# Reading a nanobody interface against a DUF4258 protein

The target is a DUF4258 domain-containing protein from Bacillales, possibly just one domain of it. Its site combines strand residues, many of them hydrophobic, with loops and charged helical side chains. The binder is a 124-residue nanobody.

Target sequence: MTTDKVLVVLKKSHELNKLKQAVTGEKGAIIAGRHTKERYSTRGYFENDISSCLLTGEIVEIKEGYNSRYKKTCRNLTVEGVDEDGNYIICIFSEISKRKNIYNVVTLMPPCDRKRFGKLVA

Starting nanobody: QVQLVESGGGLVQPGGSLRLSCAASGFTVSDYAMAWFRQAPGKEREGVSWLLDRRGTTTYVDSVKDRFTISRHNANNTVYLQMNMLKPEDTAIYYCAADKGPIVPLDAEDMQYWGQGTQVTVSS

Predicted starting complex, target first:
Amino acid sequence: MTTDKVLVVLKKSHELNKLKQAVTGEKGAIIAGRHTKERYSTRGYFENDISSCLLTGEIVEIKEGYNSRYKKTCRNLTVEGVDEDGNYIICIFSEISKRKNIYNVVTLMPPCDRKRFGKLVA
Amino acid sequence: QVQLVESGGGLVQPGGSLRLSCAASGFTVSDYAMAWFRQAPGKEREGVSWLLDRRGTTTYVDSVKDRFTISRHNANNTVYLQMNMLKPEDTAIYYCAADKGPIVPLDAEDMQYWGQGTQVTVSS
């Protein structure tokens, strides 16, 4: 039995559940800044596509990155799921506060290179 | 019919305190993200504080952190902003705002509902 693979699966499931709690308003929140909304509106995405992605999807990458809006290094969680129309969608969330379960939605996009996202798991 | 009505603004000396009220009708405040925004003369309307979820999770801009407290009283469907240690730079029209959706907007342009505003003036 591959203990490391089981622990990675359990971690991703836990992290995804936290995002689901945030998007439903049960615990925490997903927040959006001006540029984030502008980007997803330009590509024809709506807020319900983000909910659909989280409720249908899986975390495919967790990676640290600098978040210039909050001026700190944050964990970025990449989720691949389906939008309201059933098309694949990728949503990237920055963990703003672990304690308060607050995430910032950074990007919404169609999958353009699945190899880029499928390589990362910790 | 959704309405937000702010009250409690006024003139106060630096270091003073005020409590703003936002009475909501037409919806239940615990079902919405609730927020306070402010607009100083010649400036864009900016977010100040947010009540993000049903559990009462809050966040604030850095300039008011530890001085302002947003709270919710579900029995009277009202949201409050307690403002302590007020400074002249807090002078603005304060607006109550609400949004219902999976994503909580930080920017004014994305909020669904707005009150008419209440003036807060901090001056000696």
């Amino acid at each position: 039995m591959t203990t490391d693979k089981v622990l990675v699966v359990l971690k991703k499931s836990h992290e995804l559940n936290k995002l689901k709690q945030a998007v439903t308003g049960e615990k925490g929140a997903i927040i959006a800044g001006r540029h984030t909304k502008e980007r997803y509106s330009t590509r024809g995405y709506f807020e319900n596509d983000i909910s659909s992605c989280l409720l249908t999807g899986e975390i495919v990458e967790i990676k640290e990155g600098y978040n210039s809006r909050y001026k700190k290094t944050c964990r970025n969680l990449t989720v691949e799921g389906v939008d309201e129309d059933g098309n694949y969608i990728i949503c990237i969330f920055s963990e703003i506060s672990k304690r308060k379960n607050i995430y910032n939605v950074v990007t919404l996009m169609p999958p353009c290179d699945r190899k880029r996202f499928g390589k990362l798991v910790a | 019919q959704v309405q937000l009505v702010e009250s409690g603004g006024g003139l106060v000396q630096p270091g003073g305190s005020l409590r703003l009220s936002c009475a909501a009708s037409g919806f239940t405040v615990s079902d919405y993200a609730m927020a306070w925004f402010r607009q100083a003369p010649g400036k864009e309307r900016e977010g100040v504080s947010w009540l993000l979820d049903r559990r009462g999770t809050t966040t604030y801009v850095d300039s008011v952190k530890d001085r302002f407290t947003i709270s919710r009283h579900n029995a009277n469907n009202t949201v409050y902003l307690q403002m302590n240690m007020l400074k002249p730079e807090d002078t603005a029209i304060y607006y109550c705002a609400a949004d219902k959706g999976p994503i909580v907007p930080l920017d004014a342009e994305d909020m669904q509902y707005w009150g008419q505003g209440t003036q807060v003036t901090v001056s000696s």

Every structure and binding outcome here is a computed prediction, not a measurement. Numbering runs sequentially along each chain, without an antibody scheme. Each trial mutates the nanobody's best design so far, called the reference, in its CDR2 or CDR3 loops.

## Trial 1

Q: The binder's Asp107 rests against the target's Arg34 and hydrogen-bonds to its backbone. What follows from changing aspartate 107 to lysine?

A: The nanobody is predicted to bind far more weakly, with no reliable pose. Lysine probably loses the hydrogen bond and sets a positive charge beside arginine.

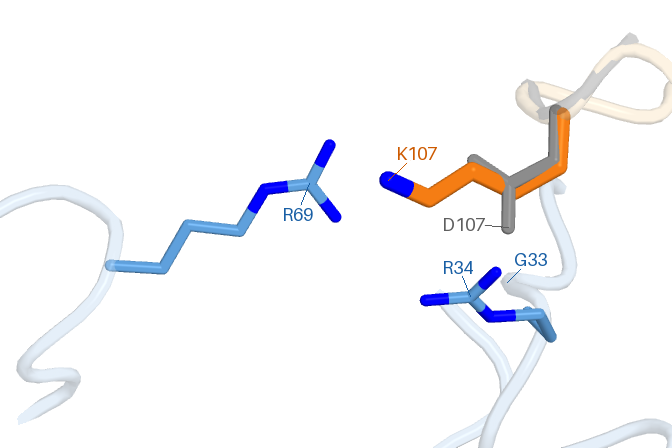
Aspartate 107 to lysine near target Arg34 and Arg69, with the old side chain gray, the new orange and target residues blue. In every panel, a dashed line is a polar contact in that particular model; some don't hold up in repeat predictions, and the text doesn't count them.

## Trial 2

Q: Leu52 packs against the target's Ala29 and Ile102. How does leucine 52 to aspartate fare?

A: It is expected to hurt badly, and the placement becomes uncertain. Burying a charge against nonpolar side chains is likely costly.

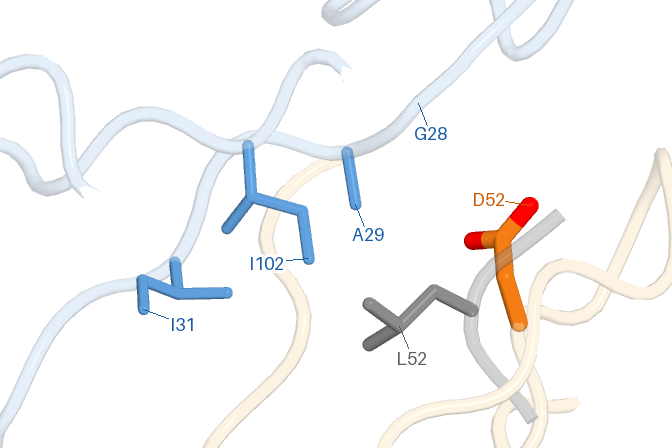
Leucine 52 to aspartate near target Ala29, Ile31 and Ile102.

## Trial 3

Q: Arg55 touches target Lys27, Thr57 touches target Lys100 and Ile102, and Pro102 touches target Glu47. What about arginine 55 to glycine, threonine 57 to isoleucine and proline 102 to glycine?

A: Together they are predicted to impair binding severely. No dependable complex emerges. Two glycines may loosen the loops, but blame cannot be assigned.

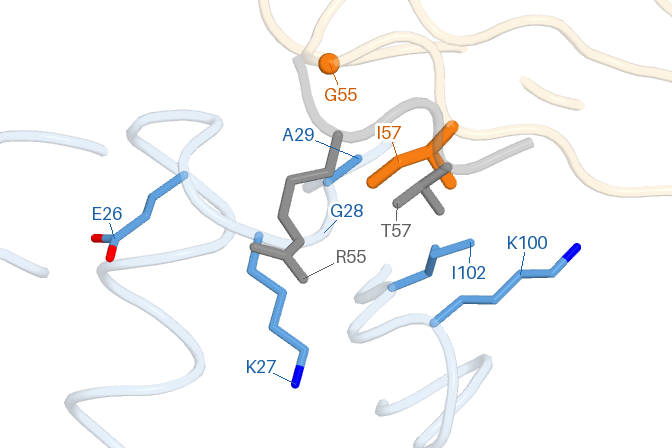
Threonine 57 to isoleucine and arginine 55 to glycine near target Lys27, Lys100 and Ile102.

## Trial 4

Q: Val104 pairs its backbone with target Ile30 and Ala32 and leans on Ile31. What does valine 104 to leucine do?

A: This conservative swap is predicted to weaken binding greatly, leaving the pose unresolved. Valine's beta-branching favors an extended backbone, so leucine may support the pairing less well.

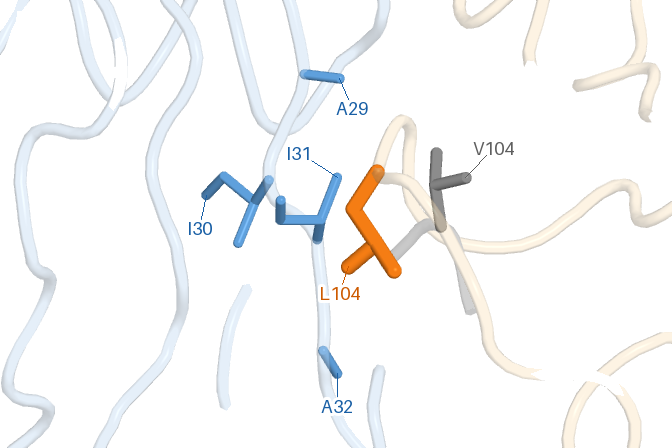
Valine 104 to leucine, overlaid on the reference pose, near target Ile30, Ile31 and Ala32.

## Trial 5

Q: Asp53 hydrogen-bonds to target Gly28's backbone. Ile103 contacts target Ile30, Ile31, Ala32, Glu47 and Ile50, while Pro105 grazes Ala32. What of aspartate 53 to serine, isoleucine 103 to valine and proline 105 to leucine?

A: The variant is far inferior by the score and has no trustworthy pose. Valine may underfill isoleucine's space, though any of the three could be responsible.

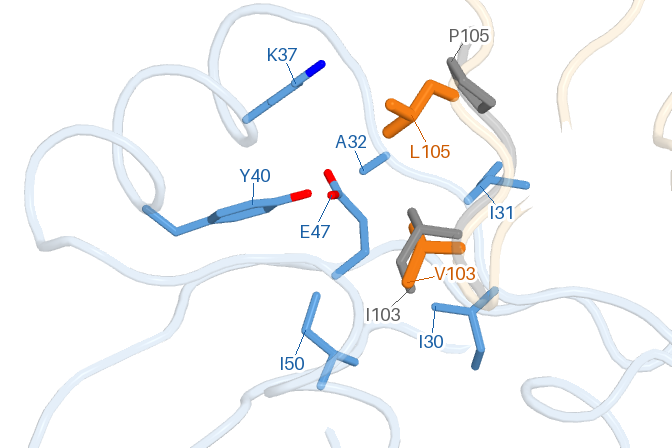
Isoleucine 103 to valine and proline 105 to leucine near target Ile30, Ala32 and Ile50.

## Trial 6

Q: Ile103, Val104 and Leu106 line the target's Ile30 to Ala32 stretch, with Leu106 touching Ile31 and pairing backbones with Ala32. How do isoleucine 103 to valine, valine 104 to leucine and leucine 106 to methionine fare?

A: Much weaker binding is predicted, without a credible arrangement. The mutation at 104 is damaging alone, so this says little about the others.

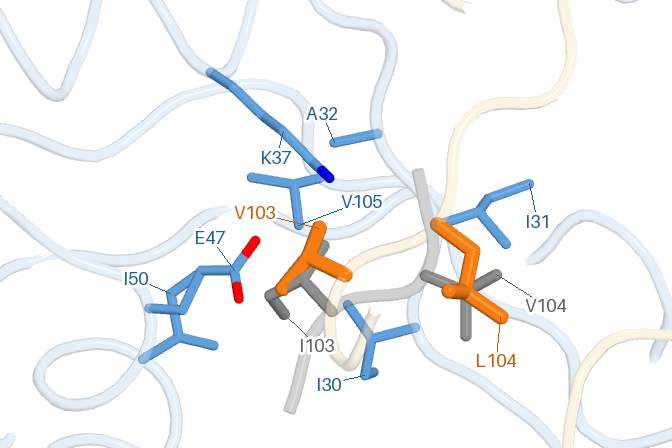
Isoleucine 103 to valine and valine 104 to leucine near target Ile30, Ile31 and Ala32.

## Trial 7

Q: Asp53 lies against target Gly28 and bonds to its backbone. What happens with aspartate 53 to tyrosine?

A: The mutation is expected to hurt greatly, and docking becomes unreliable. A bulky ring probably cannot reproduce that close polar contact.

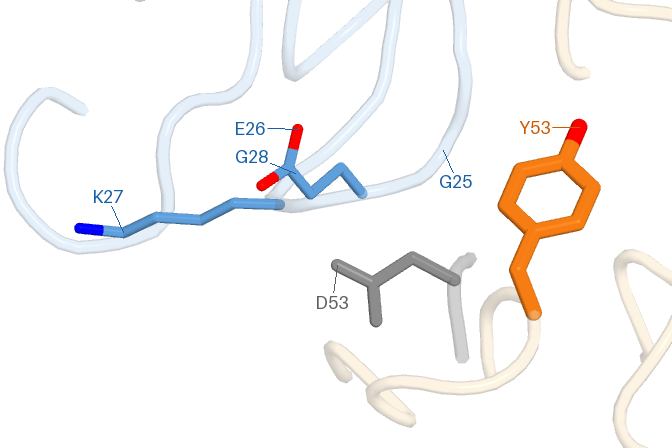
Aspartate 53 to tyrosine near target Glu26, Lys27 and Gly28.

## Trial 8

Q: Asp53 bonds to target Gly28, Pro102 touches target Glu47, and the binder's Lys100 has no lasting partner. What comes of aspartate 53 to asparagine, lysine 100 to arginine and proline 102 to leucine?

A: This design is predicted to bind more tightly and becomes the reference. Asn53 keeps the Gly28 bond. Leu102 packs against Glu47 and adds a backbone hydrogen bond, plausibly because leucine has the amide hydrogen that proline lacks. Arg100 finds no steady contact. Elsewhere, Leu52 gains target Ile31 and Arg55 leaves target Lys27. This trial alone cannot divide the credit.

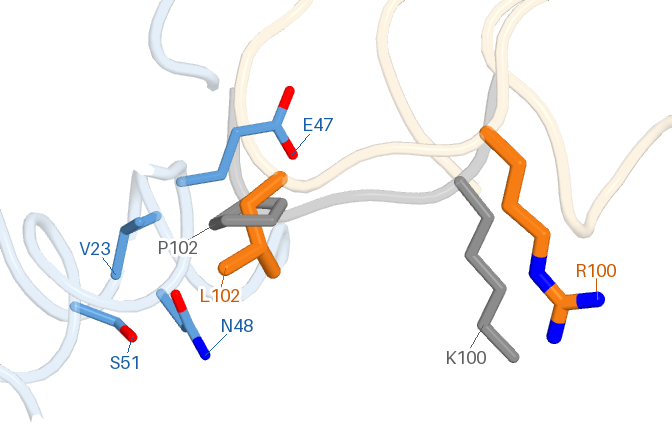
Proline 102 to leucine and lysine 100 to arginine near target Val23 and Glu47.

## Trial 9

Q: Leu52 now contacts target Ala29, Ile31 and Ile102, Thr57 touches that same Ile102, and Asp107 holds target Arg34. What about leucine 52 to isoleucine, threonine 57 to isoleucine and aspartate 107 to asparagine?

A: Binding is predicted to weaken sharply, with no settled pose. Altered packing or the lost negative charge could each contribute.

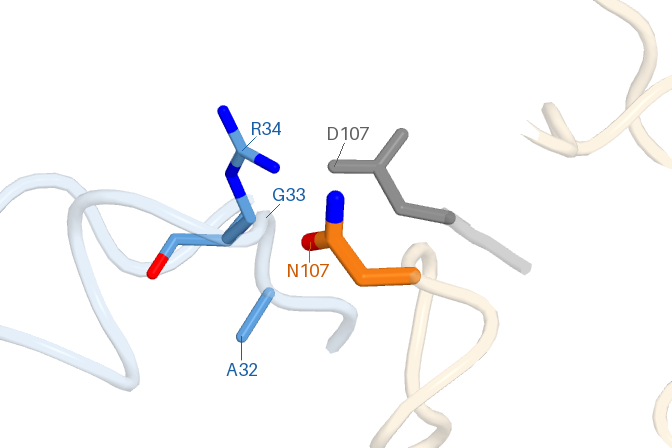
Aspartate 107 to asparagine near target Ala32, Gly33 and Arg34.

## Trial 10

Q: Asn53 and Arg55 bond to the backbones of target Gly28 and Glu26 respectively, and Asp110 touches target Lys37. How do asparagine 53 to glutamine, arginine 55 to methionine and aspartate 110 to phenylalanine fare?

A: By the score they are far inferior, and the nanobody's position is uncertain. Three polar residues change at once, obscuring the cause.

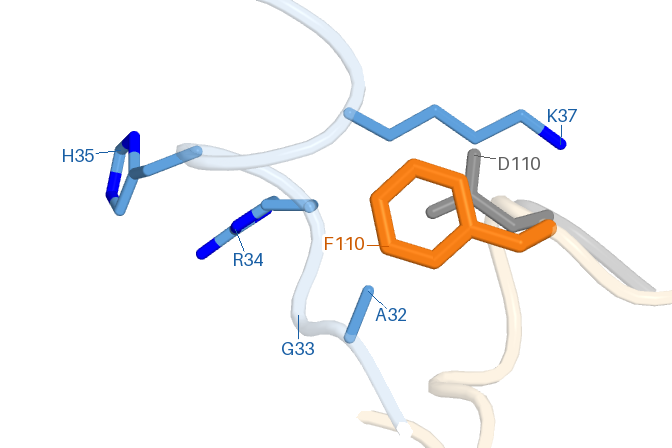
Aspartate 110 to phenylalanine, overlaid on the reference pose, near target Arg34 and Lys37.

## Trial 11

Q: Asn53 bonds to target Gly28's backbone. What does asparagine 53 to aspartate, restoring the starting residue, do?

A: It is predicted to impair binding greatly. The hydrogen bond survives, but Leu52 loses target Ile31. This isolates asparagine's value in the reference: a neutral amide may suit this loop, which carries the target's Glu26, better than a negative charge.

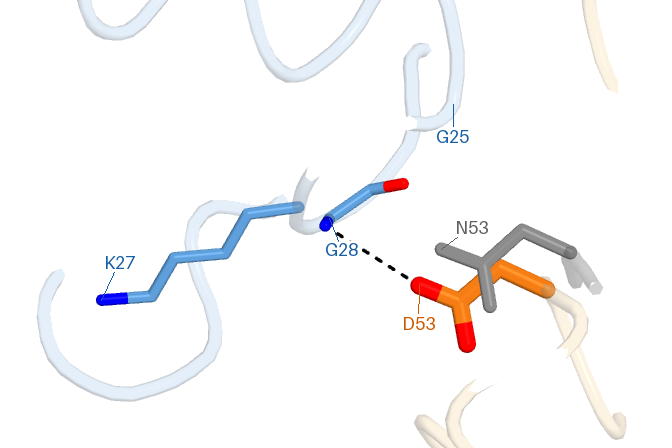
Asparagine 53 to aspartate near target Gly25, Lys27 and Gly28.

## Trial 12

Q: Glu109 rests against target Arg34. What follows from glutamate 109 to proline?

A: The mutation is predicted to strengthen binding greatly, and the variant becomes the reference. Pro109 still touches Arg34, and Leu106 gains target Gly33. That small change hardly explains the gain; proline may hold CDR3 in a favorable shape.

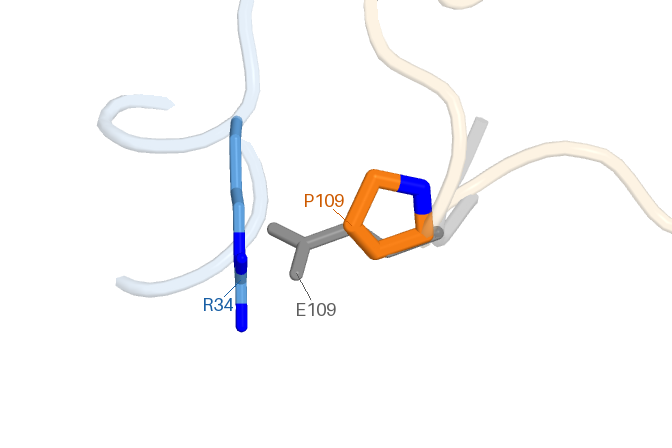
Glutamate 109 to proline beside target Arg34.

## Trial 13

Q: Leu52 sits on target Ala29, Ile31 and Ile102, Pro109 on Arg34, and Asp110 on Lys37. What of leucine 52 to tyrosine, proline 109 to alanine and aspartate 110 to isoleucine?

A: The set is expected to hurt severely and yields no convincing complex. Crowding, a looser loop or lost charge could be responsible.

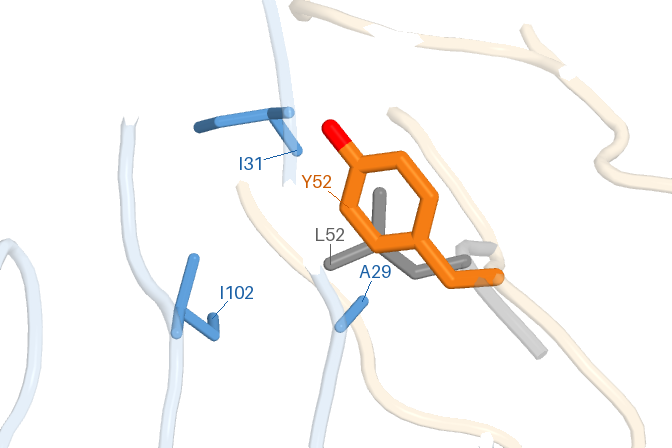
Leucine 52 to tyrosine, overlaid on the reference pose, near target Ala29, Ile31 and Ile102.

## Trial 14

Q: Leu52 covers its hydrophobic patch, Leu102 holds target Glu47, and Ile103 nestles among target Ile30, Ile31, Ala32, Phe46, Glu47 and Ile50. What about leucine 52 to phenylalanine, leucine 102 to histidine and isoleucine 103 to phenylalanine?

A: Far weaker binding is predicted, and no pose is dependable. The rings may fit poorly where aliphatic chains sat, though their effects are not separated here.

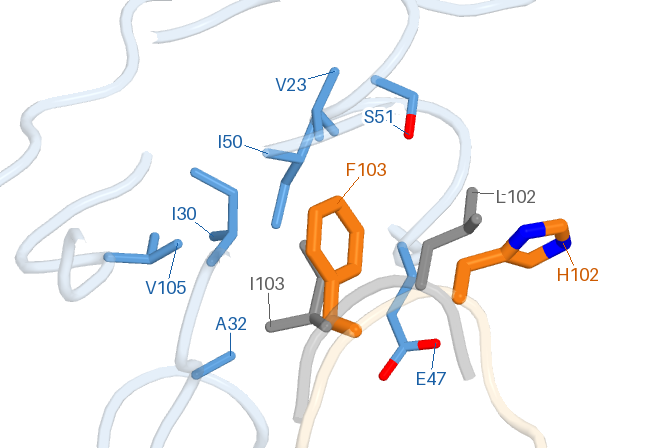
Isoleucine 103 to phenylalanine and leucine 102 to histidine near target Ile30, Glu47 and Ile50.

## Trial 15

Q: Leu102 meets target Glu47 through packing and a backbone hydrogen bond. How does leucine 102 to tyrosine fare?

A: It is far inferior by the score. Tyr102 keeps the bond but loses the packing, suggesting that side-chain fit matters too.

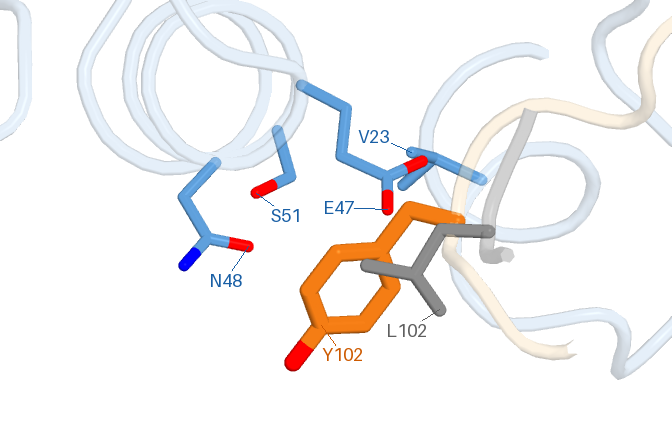
Leucine 102 to tyrosine near target Val23, Glu47 and Ser51.

## Trial 16

Q: Ile103 bridges the target's Ile30 strand and Glu47 helix. What does isoleucine 103 to phenylalanine do alone?

A: The nanobody is predicted to bind much more weakly. Phe103 gains target Val105 and a backbone hydrogen bond to Glu47, but loses Ile31, Ala32 and Phe46. The ring apparently seats differently in the pocket.

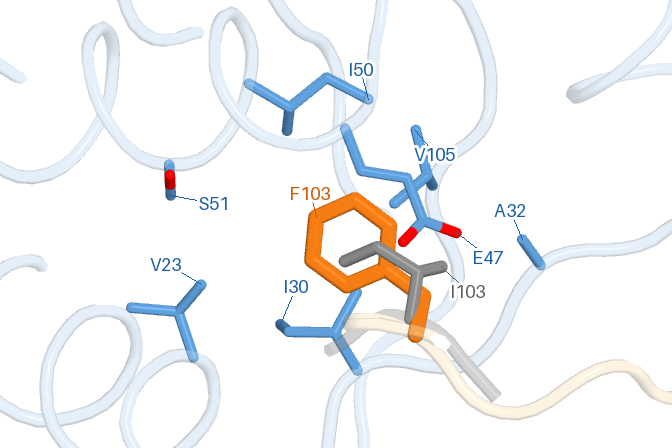
Isoleucine 103 to phenylalanine near target Ile30, Ile50 and Val105.

## Trial 17

Q: Ile103's largely nonpolar pocket includes the target's acidic Glu47. What happens with isoleucine 103 to lysine?

A: The mutation is predicted to impair binding heavily, leaving no reliable placement. Any attraction to Glu47 probably cannot repay burying a charge.

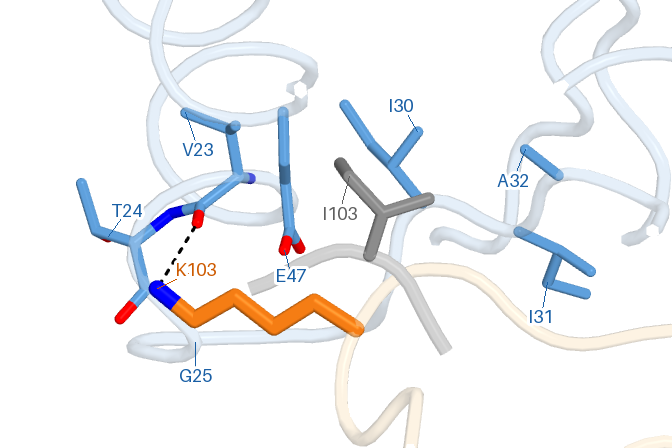
Isoleucine 103 to lysine near target Ile30, Ala32 and Glu47.

## What this target wants

The best design comes from trial 12 and is predicted to bind far more tightly than the start, with a confidently modelled interface. It carries Asn53, Arg100, Leu102 and Pro109.

Final nanobody: QVQLVESGGGLVQPGGSLRLSCAASGFTVSDYAMAWFRQAPGKEREGVSWLLNRRGTTTYVDSVKDRFTISRHNANNTVYLQMNMLKPEDTAIYYCAADRGLIVPLDAPDMQYWGQGTQVTVSS

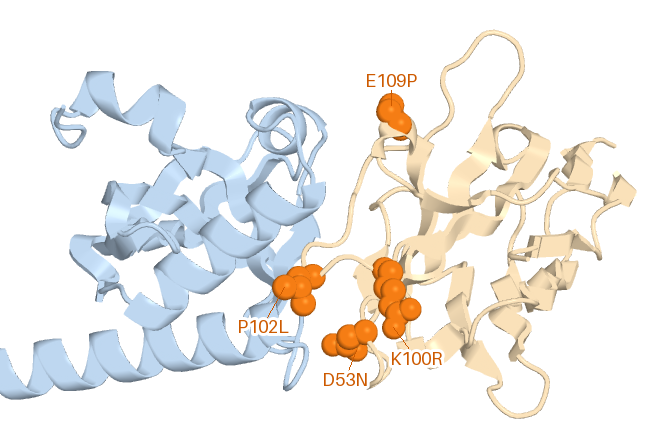
The final complex, with the target pale blue, the binder pale orange and side chains that differ from the start as orange spheres.

The predictions favor an aliphatic core of closely fitting shapes. The binder's Ile103 fills the pocket between strand and helix, Val104 and Leu106 pair backbones with the target strand, Leu102 meets target Glu47, and Leu52 covers target Ala29, Ile31 and Ile102.

Around that core, they favor neutral Asn53 at target Gly28, rigid Pro109 by target Arg34, and acidic Asp107, which bonds to Arg34's backbone and forms a salt bridge with target Arg69. Arg55, Thr57, Thr58 and Asp110 add contacts whose individual worth is untested, as is that of Arg100.

The predictions argue against charge at binder positions 52 and 103, aspartate at 53, lysine at 107, aromatic rings at 53, 102 and 103, and even leucine in place of Val104.